User: What surface of the target does this minibinder cover?

Reply: It covers an acidic patch, mostly loops, on a PITH domain-containing protein from Agaricomycetes. All structures and binding outcomes here are computed predictions, not measurements.

User: The target is: MPHDHQHHSCADESHDHDHDHDTSGLGPQDNLYNHVDRGVVRALNATNGEGPEVIKPWHERMDETRFLESDADDQMIIRVPFTGAVRLRSILLKTGPADQTPSKVVLFANAAEMDFDDVADKMPTQEFDVAQGREVGEYAVKTAKFSNISSITLFFPGSQGADTTRIYYVGFLGHWQERNTSIPVTVYEAQANLADHEKIAGTDGNFSRLGA

The 65-residue starting binder is: SNYLHIYYDEERGVHIFRYYNARTRTYTELEGTREDARAVARLLKQLGIPLKRDKKGQPIFLLNQ

Here is the predicted structure of the unmutated complex.
Amino acid sequence: MPHDHQHHSCADESHDHDHDHDTSGLGPQDNLYNHVDRGVVRALNATNGEGPEVIKPWHERMDETRFLESDADDQMIIRVPFTGAVRLRSILLKTGPADQTPSKVVLFANAAEMDFDDVADKMPTQEFDVAQGREVGEYAVKTAKFSNISSITLFFPGSQGADTTRIYYVGFLGHWQERNTSIPVTVYEAQANLADHEKIAGTDGNFSRLGA
Amino acid sequence: SNYLHIYYDEERGVHIFRYYNARTRTYTELEGTREDARAVARLLKQLGIPLKRDKKGQPIFLLNQ
């Protein structure tokens, strides 16, 4: 069942084939939607989706038809990798309703593969109390702690009273940082493939991205 | 130790309540709904039963430590 299923996808399903092509500019200029590695976003203890369902372009931020809900209890982890380094300014959350709103969100920068044991052991990078409401809330981070991150993990330690926590939308505002210390445009393949999405082992036979 | 693992079985499309009895080294499984899983988890957490989680984050309640 969990898959990328959306039953209301009939509205804009056509654009997903290359997400980086023409979704730029949707919403605030510093929206990082195009820089989330959406296919690799994953949630733990979640149902109604595997993670990507809450990573939406700005114009879909109010959509309530695709969401994650915690499965057996009210805790949830969402791992969000970016496709490169970003300087994060804010996170955006739409949650709830009512007591299904998380009580807080706990952020861990640059911590890959965290699970529930890890969130108990590691110091958070920052956390916020989350307010109830139907709108998208913006939570400004301490930018010095998020100035060069390639991933962020969100831990929701509990609801505000309901048996489960529900998340409709997770967004990010900031700046994508192109790292070309040794990479002109024509050699992106040499560096990008090594770092983030490995990747490309099979040597070049794939042309994956060229490819890629 | 005895434990109760509550997890979603995608192949069957239901939640499984798997109780392990460490004395007899056997287990019993019951099927239930998601609402059943949530109600049981709420009750056991309210009773202070400690838990750990499997790799998907689904709870394993530790019943006789």

Each variant is compared with the parent, the best design so far. Would the binder replacement R38->H, in the helix, help or hurt the interaction?

Reply: Hurt, by prediction. Arginine forms a salt bridge with target E69, hydrogen-bonds to the backbone of S70 and D71, and rests against A72 and T164. The shorter, mostly neutral histidine yields no reliable pose, so the parent stays.

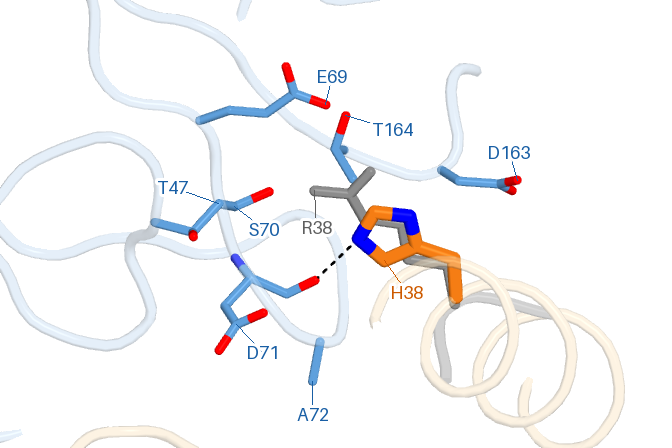
R38->H near target E69, S70, D71 and A72, with the old side chain gray, the new one orange and target residues blue. Here and below, any dashes link polar atoms that lie close in one sampled model; the discussion ignores those that don't recur across predictions.

User: Does the binder bind better with G13->E, in strand 2?

Reply: No, predicted binding is about the same. Neither residue keeps contact with the target, and glycine stays.

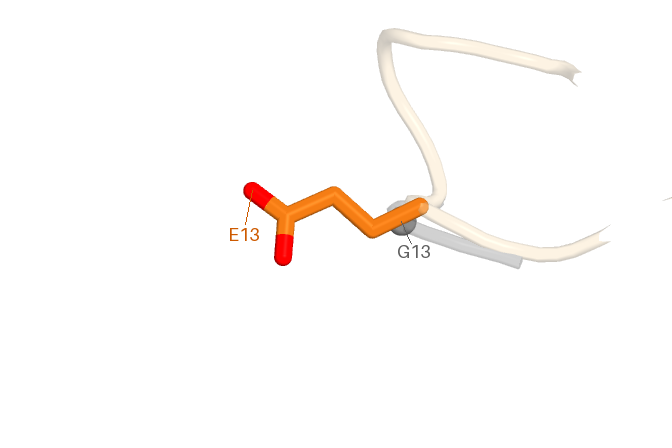
G13->E, with no target residue close enough to draw.

User: Is H15->D, in the same strand, likely to make the binder stickier?

Reply: No, it is predicted to be less sticky. Histidine touches and hydrogen-bonds to target D71, whereas the variant's placement is uncertain. Aspartate probably repels that acidic partner.

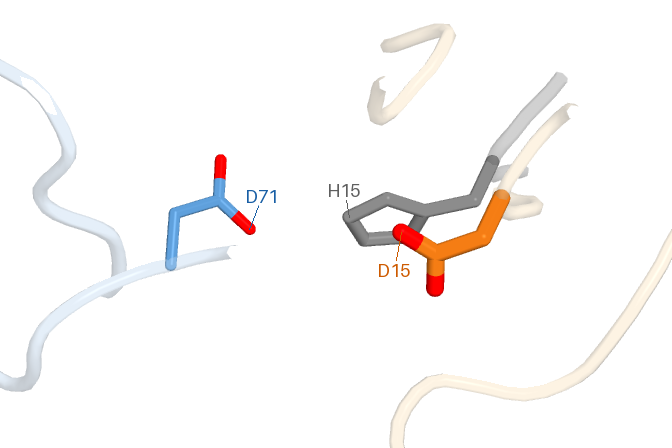
H15->D beside target D71.

User: Does R34->M, in the helix, make a better or a worse binder?

Reply: Neither; it is predicted to stay comparable. Methionine still lies against target T47 but loses arginine's hydrogen bond to it and the salt bridge with D71. Packing may be enough in this parent, which keeps R34.

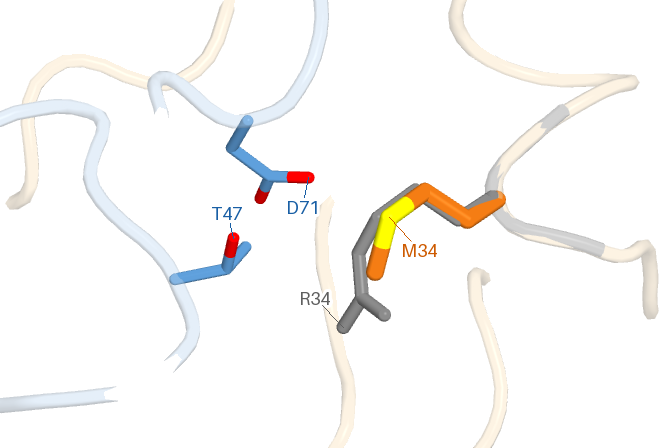
R34->M beside target T47 and D71.

User: Would A41->V, also in the helix, help or hurt?

Reply: Help, the prediction says. Alanine only grazes target A72 and D73, while valine settles against D73, plausibly filling a small gap. Binder R42 stops packing against target D163, and binder K45 loses its salt bridge with target D74, yet this variant becomes the parent.

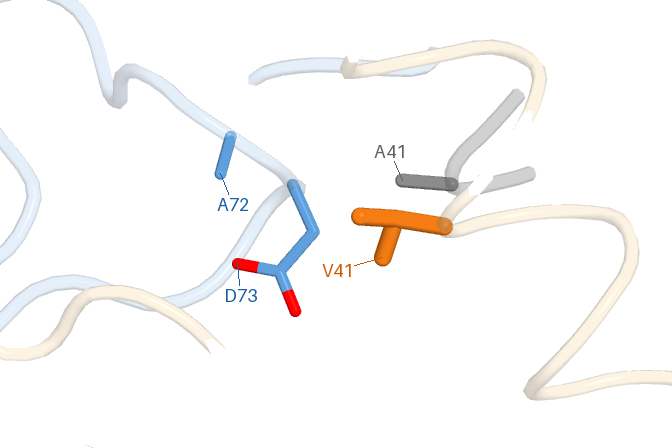
A41->V beside target A72 and D73.

User: Does it bind better with V41->R?

Reply: No, predicted binding is far worse. Valine's fit against target D73 gives way to an unreliable pose. Despite the acidic surroundings, arginine is probably too large for this spot.

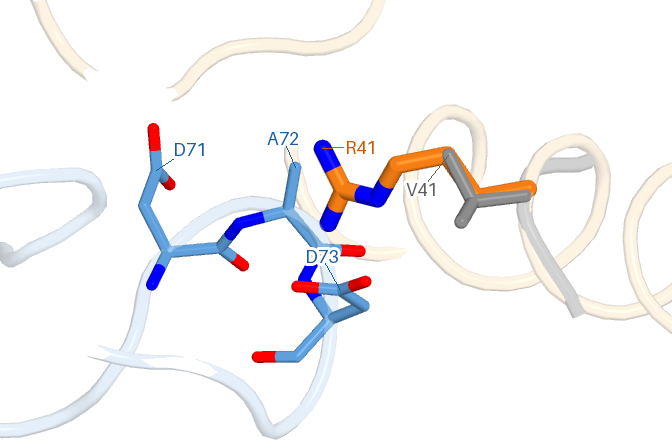
V41->R laid onto the parent's pose, near target D71, A72 and D73.

User: Is D36->E, in the helix, likely to make it stickier?

Reply: No, binding is expected to be unchanged. Neither acid engages the target steadily, so the extra length seems to add nothing.

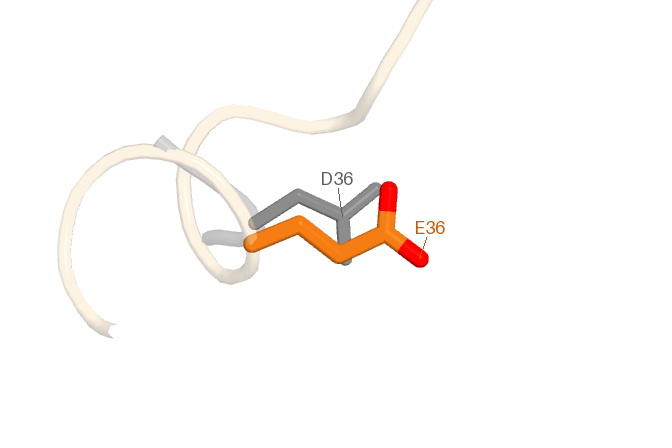
D36->E, with no target residue near enough to show.

User: Is the binder better or worse with L30->F, in strand 3?

Reply: Neither; the two are comparable as modelled. Like leucine, the larger aromatic side chain finds no lasting partner on the target.

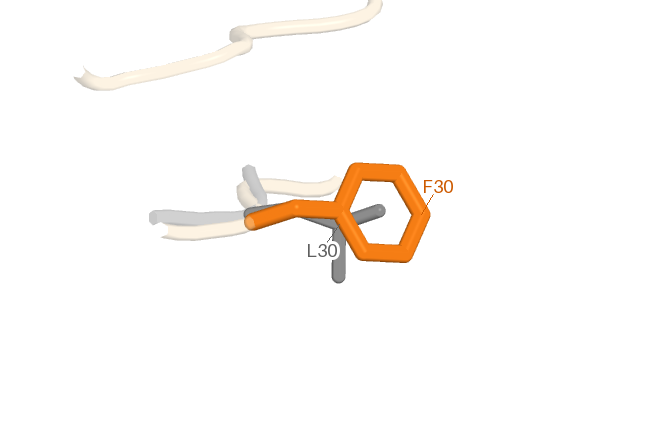
L30->F, with no target residue within drawing range.

User: Would R53->D, in strand 4, help or hurt?

Reply: It is predicted to hurt badly. Arginine makes a salt bridge with target D73, hydrogen-bonds to Q75 and leans on F116. With aspartate, no dependable pose emerges. It probably lacks the reach for those contacts and sets a negative charge near another.

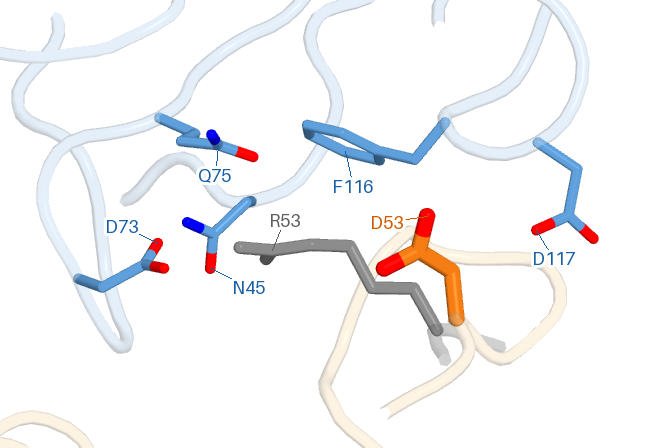
R53->D laid onto the parent's pose, near target D73, Q75 and F116.

User: Does binding improve with K45->Y, in the helix?

Reply: No, it is computed to be far worse. Tyrosine touches and hydrogen-bonds to target D73, but lysine's salt bridge to that residue disappears and the binder shifts. A neutral ring appears to be a poor substitute for the charge.

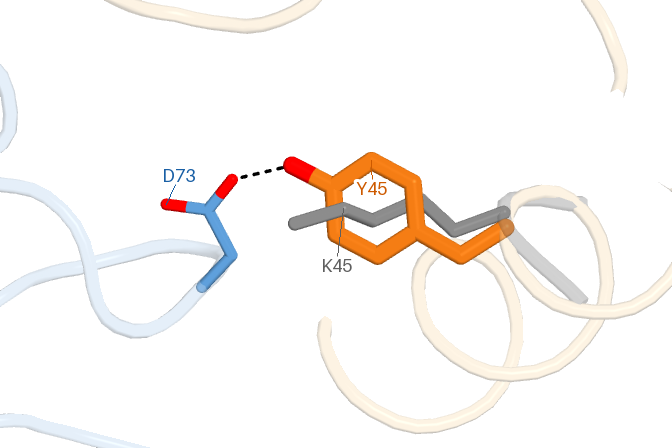
K45->Y beside target D73, with the parent laid onto the new pose.

User: Is T26->R, in strand 3, likely to make it stickier?

Reply: No, predicted binding is about unchanged. Neither residue holds a contact with the target, which suggests that added positive charge needs a partner within reach.

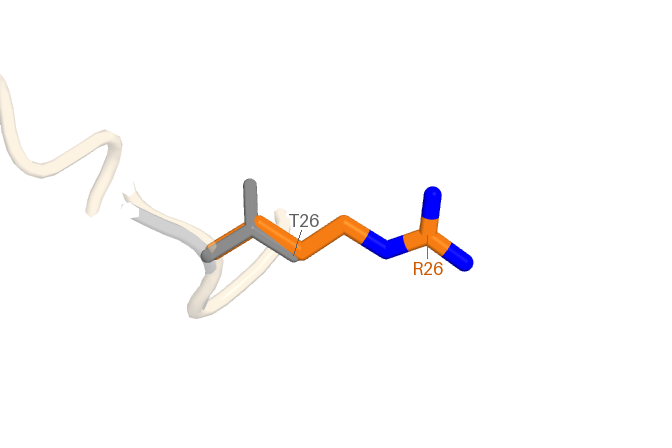
T26->R, with the parent laid onto the new pose and no target residue close enough to draw.

User: Does K45->H give a better or a worse binder?

Reply: A worse one, by prediction. Lysine's salt bridge with target D73 goes, and histidine makes no stable contact in return. Binder R34 also loses its salt bridge with target D71. Both replacements at 45 point to a need for positive charge.

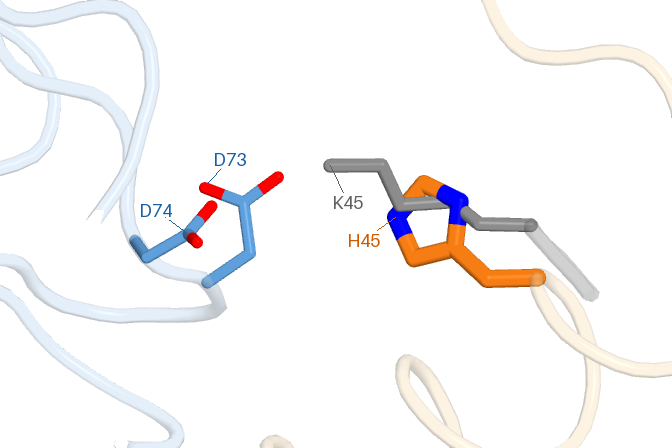
K45->H near target D73 and D74.

User: Would R38->V help or hurt?

Reply: It is predicted to help greatly. Valine gives up arginine's hydrogen bonds to the backbone of target S70 and D71 and its contact with T164, and sits against A72 and D163. Binder R34 trades its hydrogen bond to target T47 for a salt bridge with E69 and a hydrogen bond to the S70 backbone. Binder H15 gains packing against target D71.

A compact nonpolar residue may fit where histidine does not, while leaving R34 room to take over the polar contacts. This variant becomes the parent, carrying V41 along.

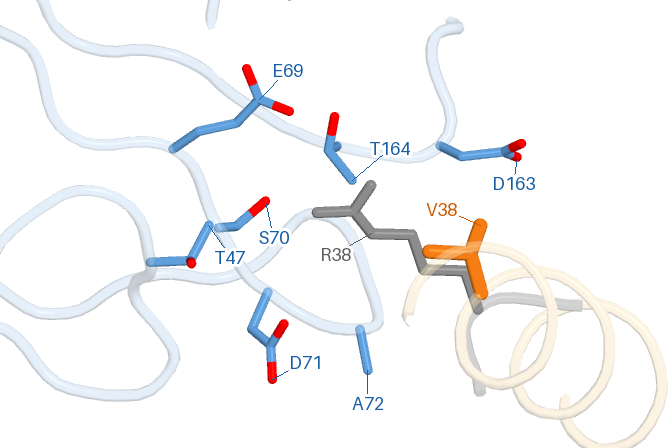
R38->V near target E69, S70, D71, A72 and D163.

User: Does the binder bind better with R34->S?

Reply: No, worse as modelled. In this parent, arginine touches target T47, forms salt bridges with E69 and D71, and hydrogen-bonds to the backbone of S70 and D71. Serine keeps none of this. The pose moves, and binder R42, R53 and P59 lose their packing against target D163, Q75 and A72, respectively. Serine may be too short, although the tolerated methionine belongs to a different parent, which limits the comparison.

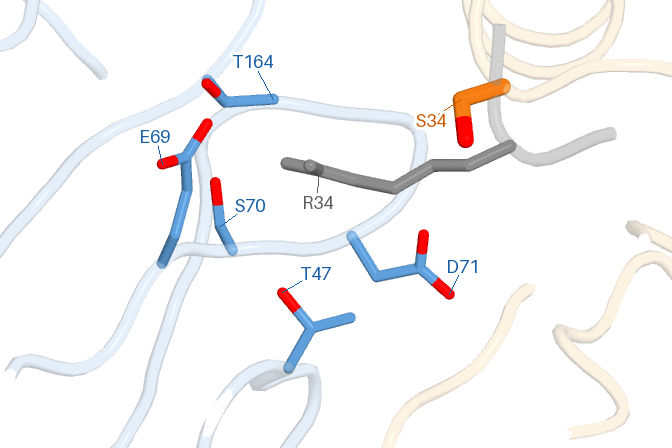
R34->S near target T47, E69, S70 and D71.

User: Is V38->D likely to make it stickier?

Reply: No, it is predicted to be far less sticky. Valine nestles against target A72 and D163, whereas the variant cannot be placed with confidence. Aspartate is similar in size, so its charge among the target's acids is the likely cause.

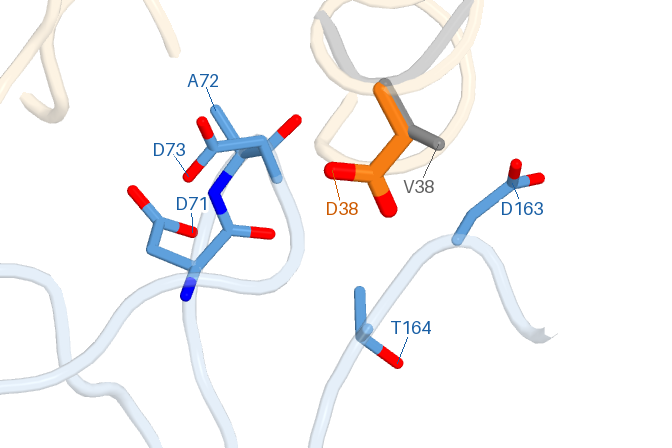
V38->D laid onto the parent's pose, near target D71, A72, D73 and D163.

User: Is the binder better or worse with P59->I, in strand 5?

Reply: Neither; predicted binding stays comparable. Proline rests on target A72 and isoleucine on D73 instead, while binder R42 loses its packing against target D163. The exchange seems roughly even, and proline stays.

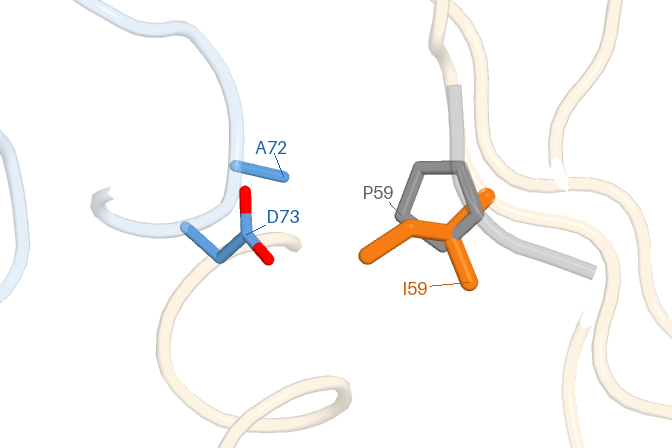
P59->I beside target A72 and D73.

User: Would R53->T help or hurt?

Reply: Hurt, and greatly, according to the prediction. Arginine's contacts with target D73, Q75 and F116 give way to an uncertain pose. Threonine is neutral, so repulsion alone cannot explain both results at 53. Arginine's own reach and charge probably matter.

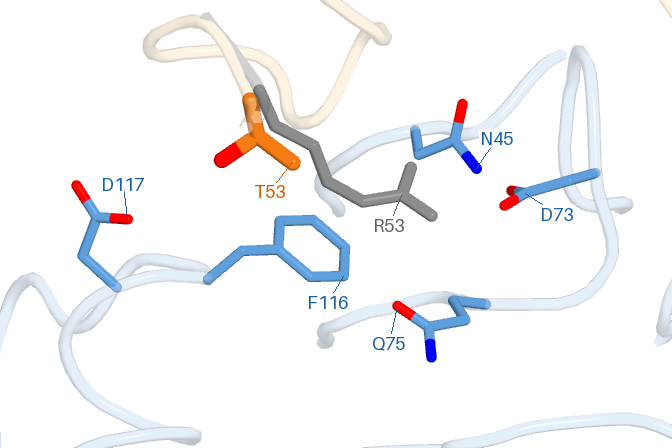
R53->T laid onto the parent's pose, near target D73, Q75 and F116.

User: Which design is best overall?

Reply: The one carrying A41->V + R38->V, which has a confidently modelled interface and is predicted to bind far better than the start.

Its sequence is: SNYLHIYYDEERGVHIFRYYNARTRTYTELEGTREDAVAVVRLLKQLGIPLKRDKKGQPIFLLNQ

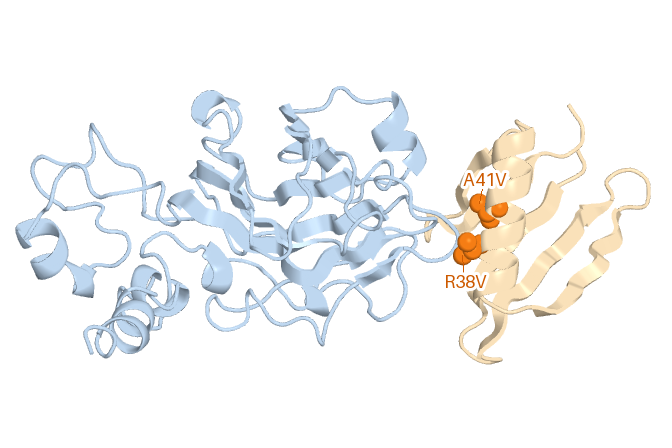
The whole final complex, with the target pale blue, the binder pale orange and the side chains from A41->V + R38->V as orange spheres.

User: What does this target want from a binder?

Reply: The predictions favor compact nonpolar side chains at binder positions 38 and 41, where valines meet target A72, D163 and D73. Around them, they favor long, positive ones: binder R34 for target E69 and D71, binder K45 for target D73, and binder R53 for target D73, Q75 and F116. Binder H15 supplies a hydrogen bond to target D71.

Binder R42 also pairs with target D163, and binder K56 shares a backbone hydrogen bond with target N45, though no variant tests either. The replacements at binder positions 13, 26, 30, 36 and 59 make little predicted difference.

On the binder, the predictions argue against aspartate at 15, 38 or 53, bulky residues at 38 or 41, short ones at 34 or 53, and losing the charge at 45. Even on this acidic patch, they favor positive charge only where it has both a partner and room to fit.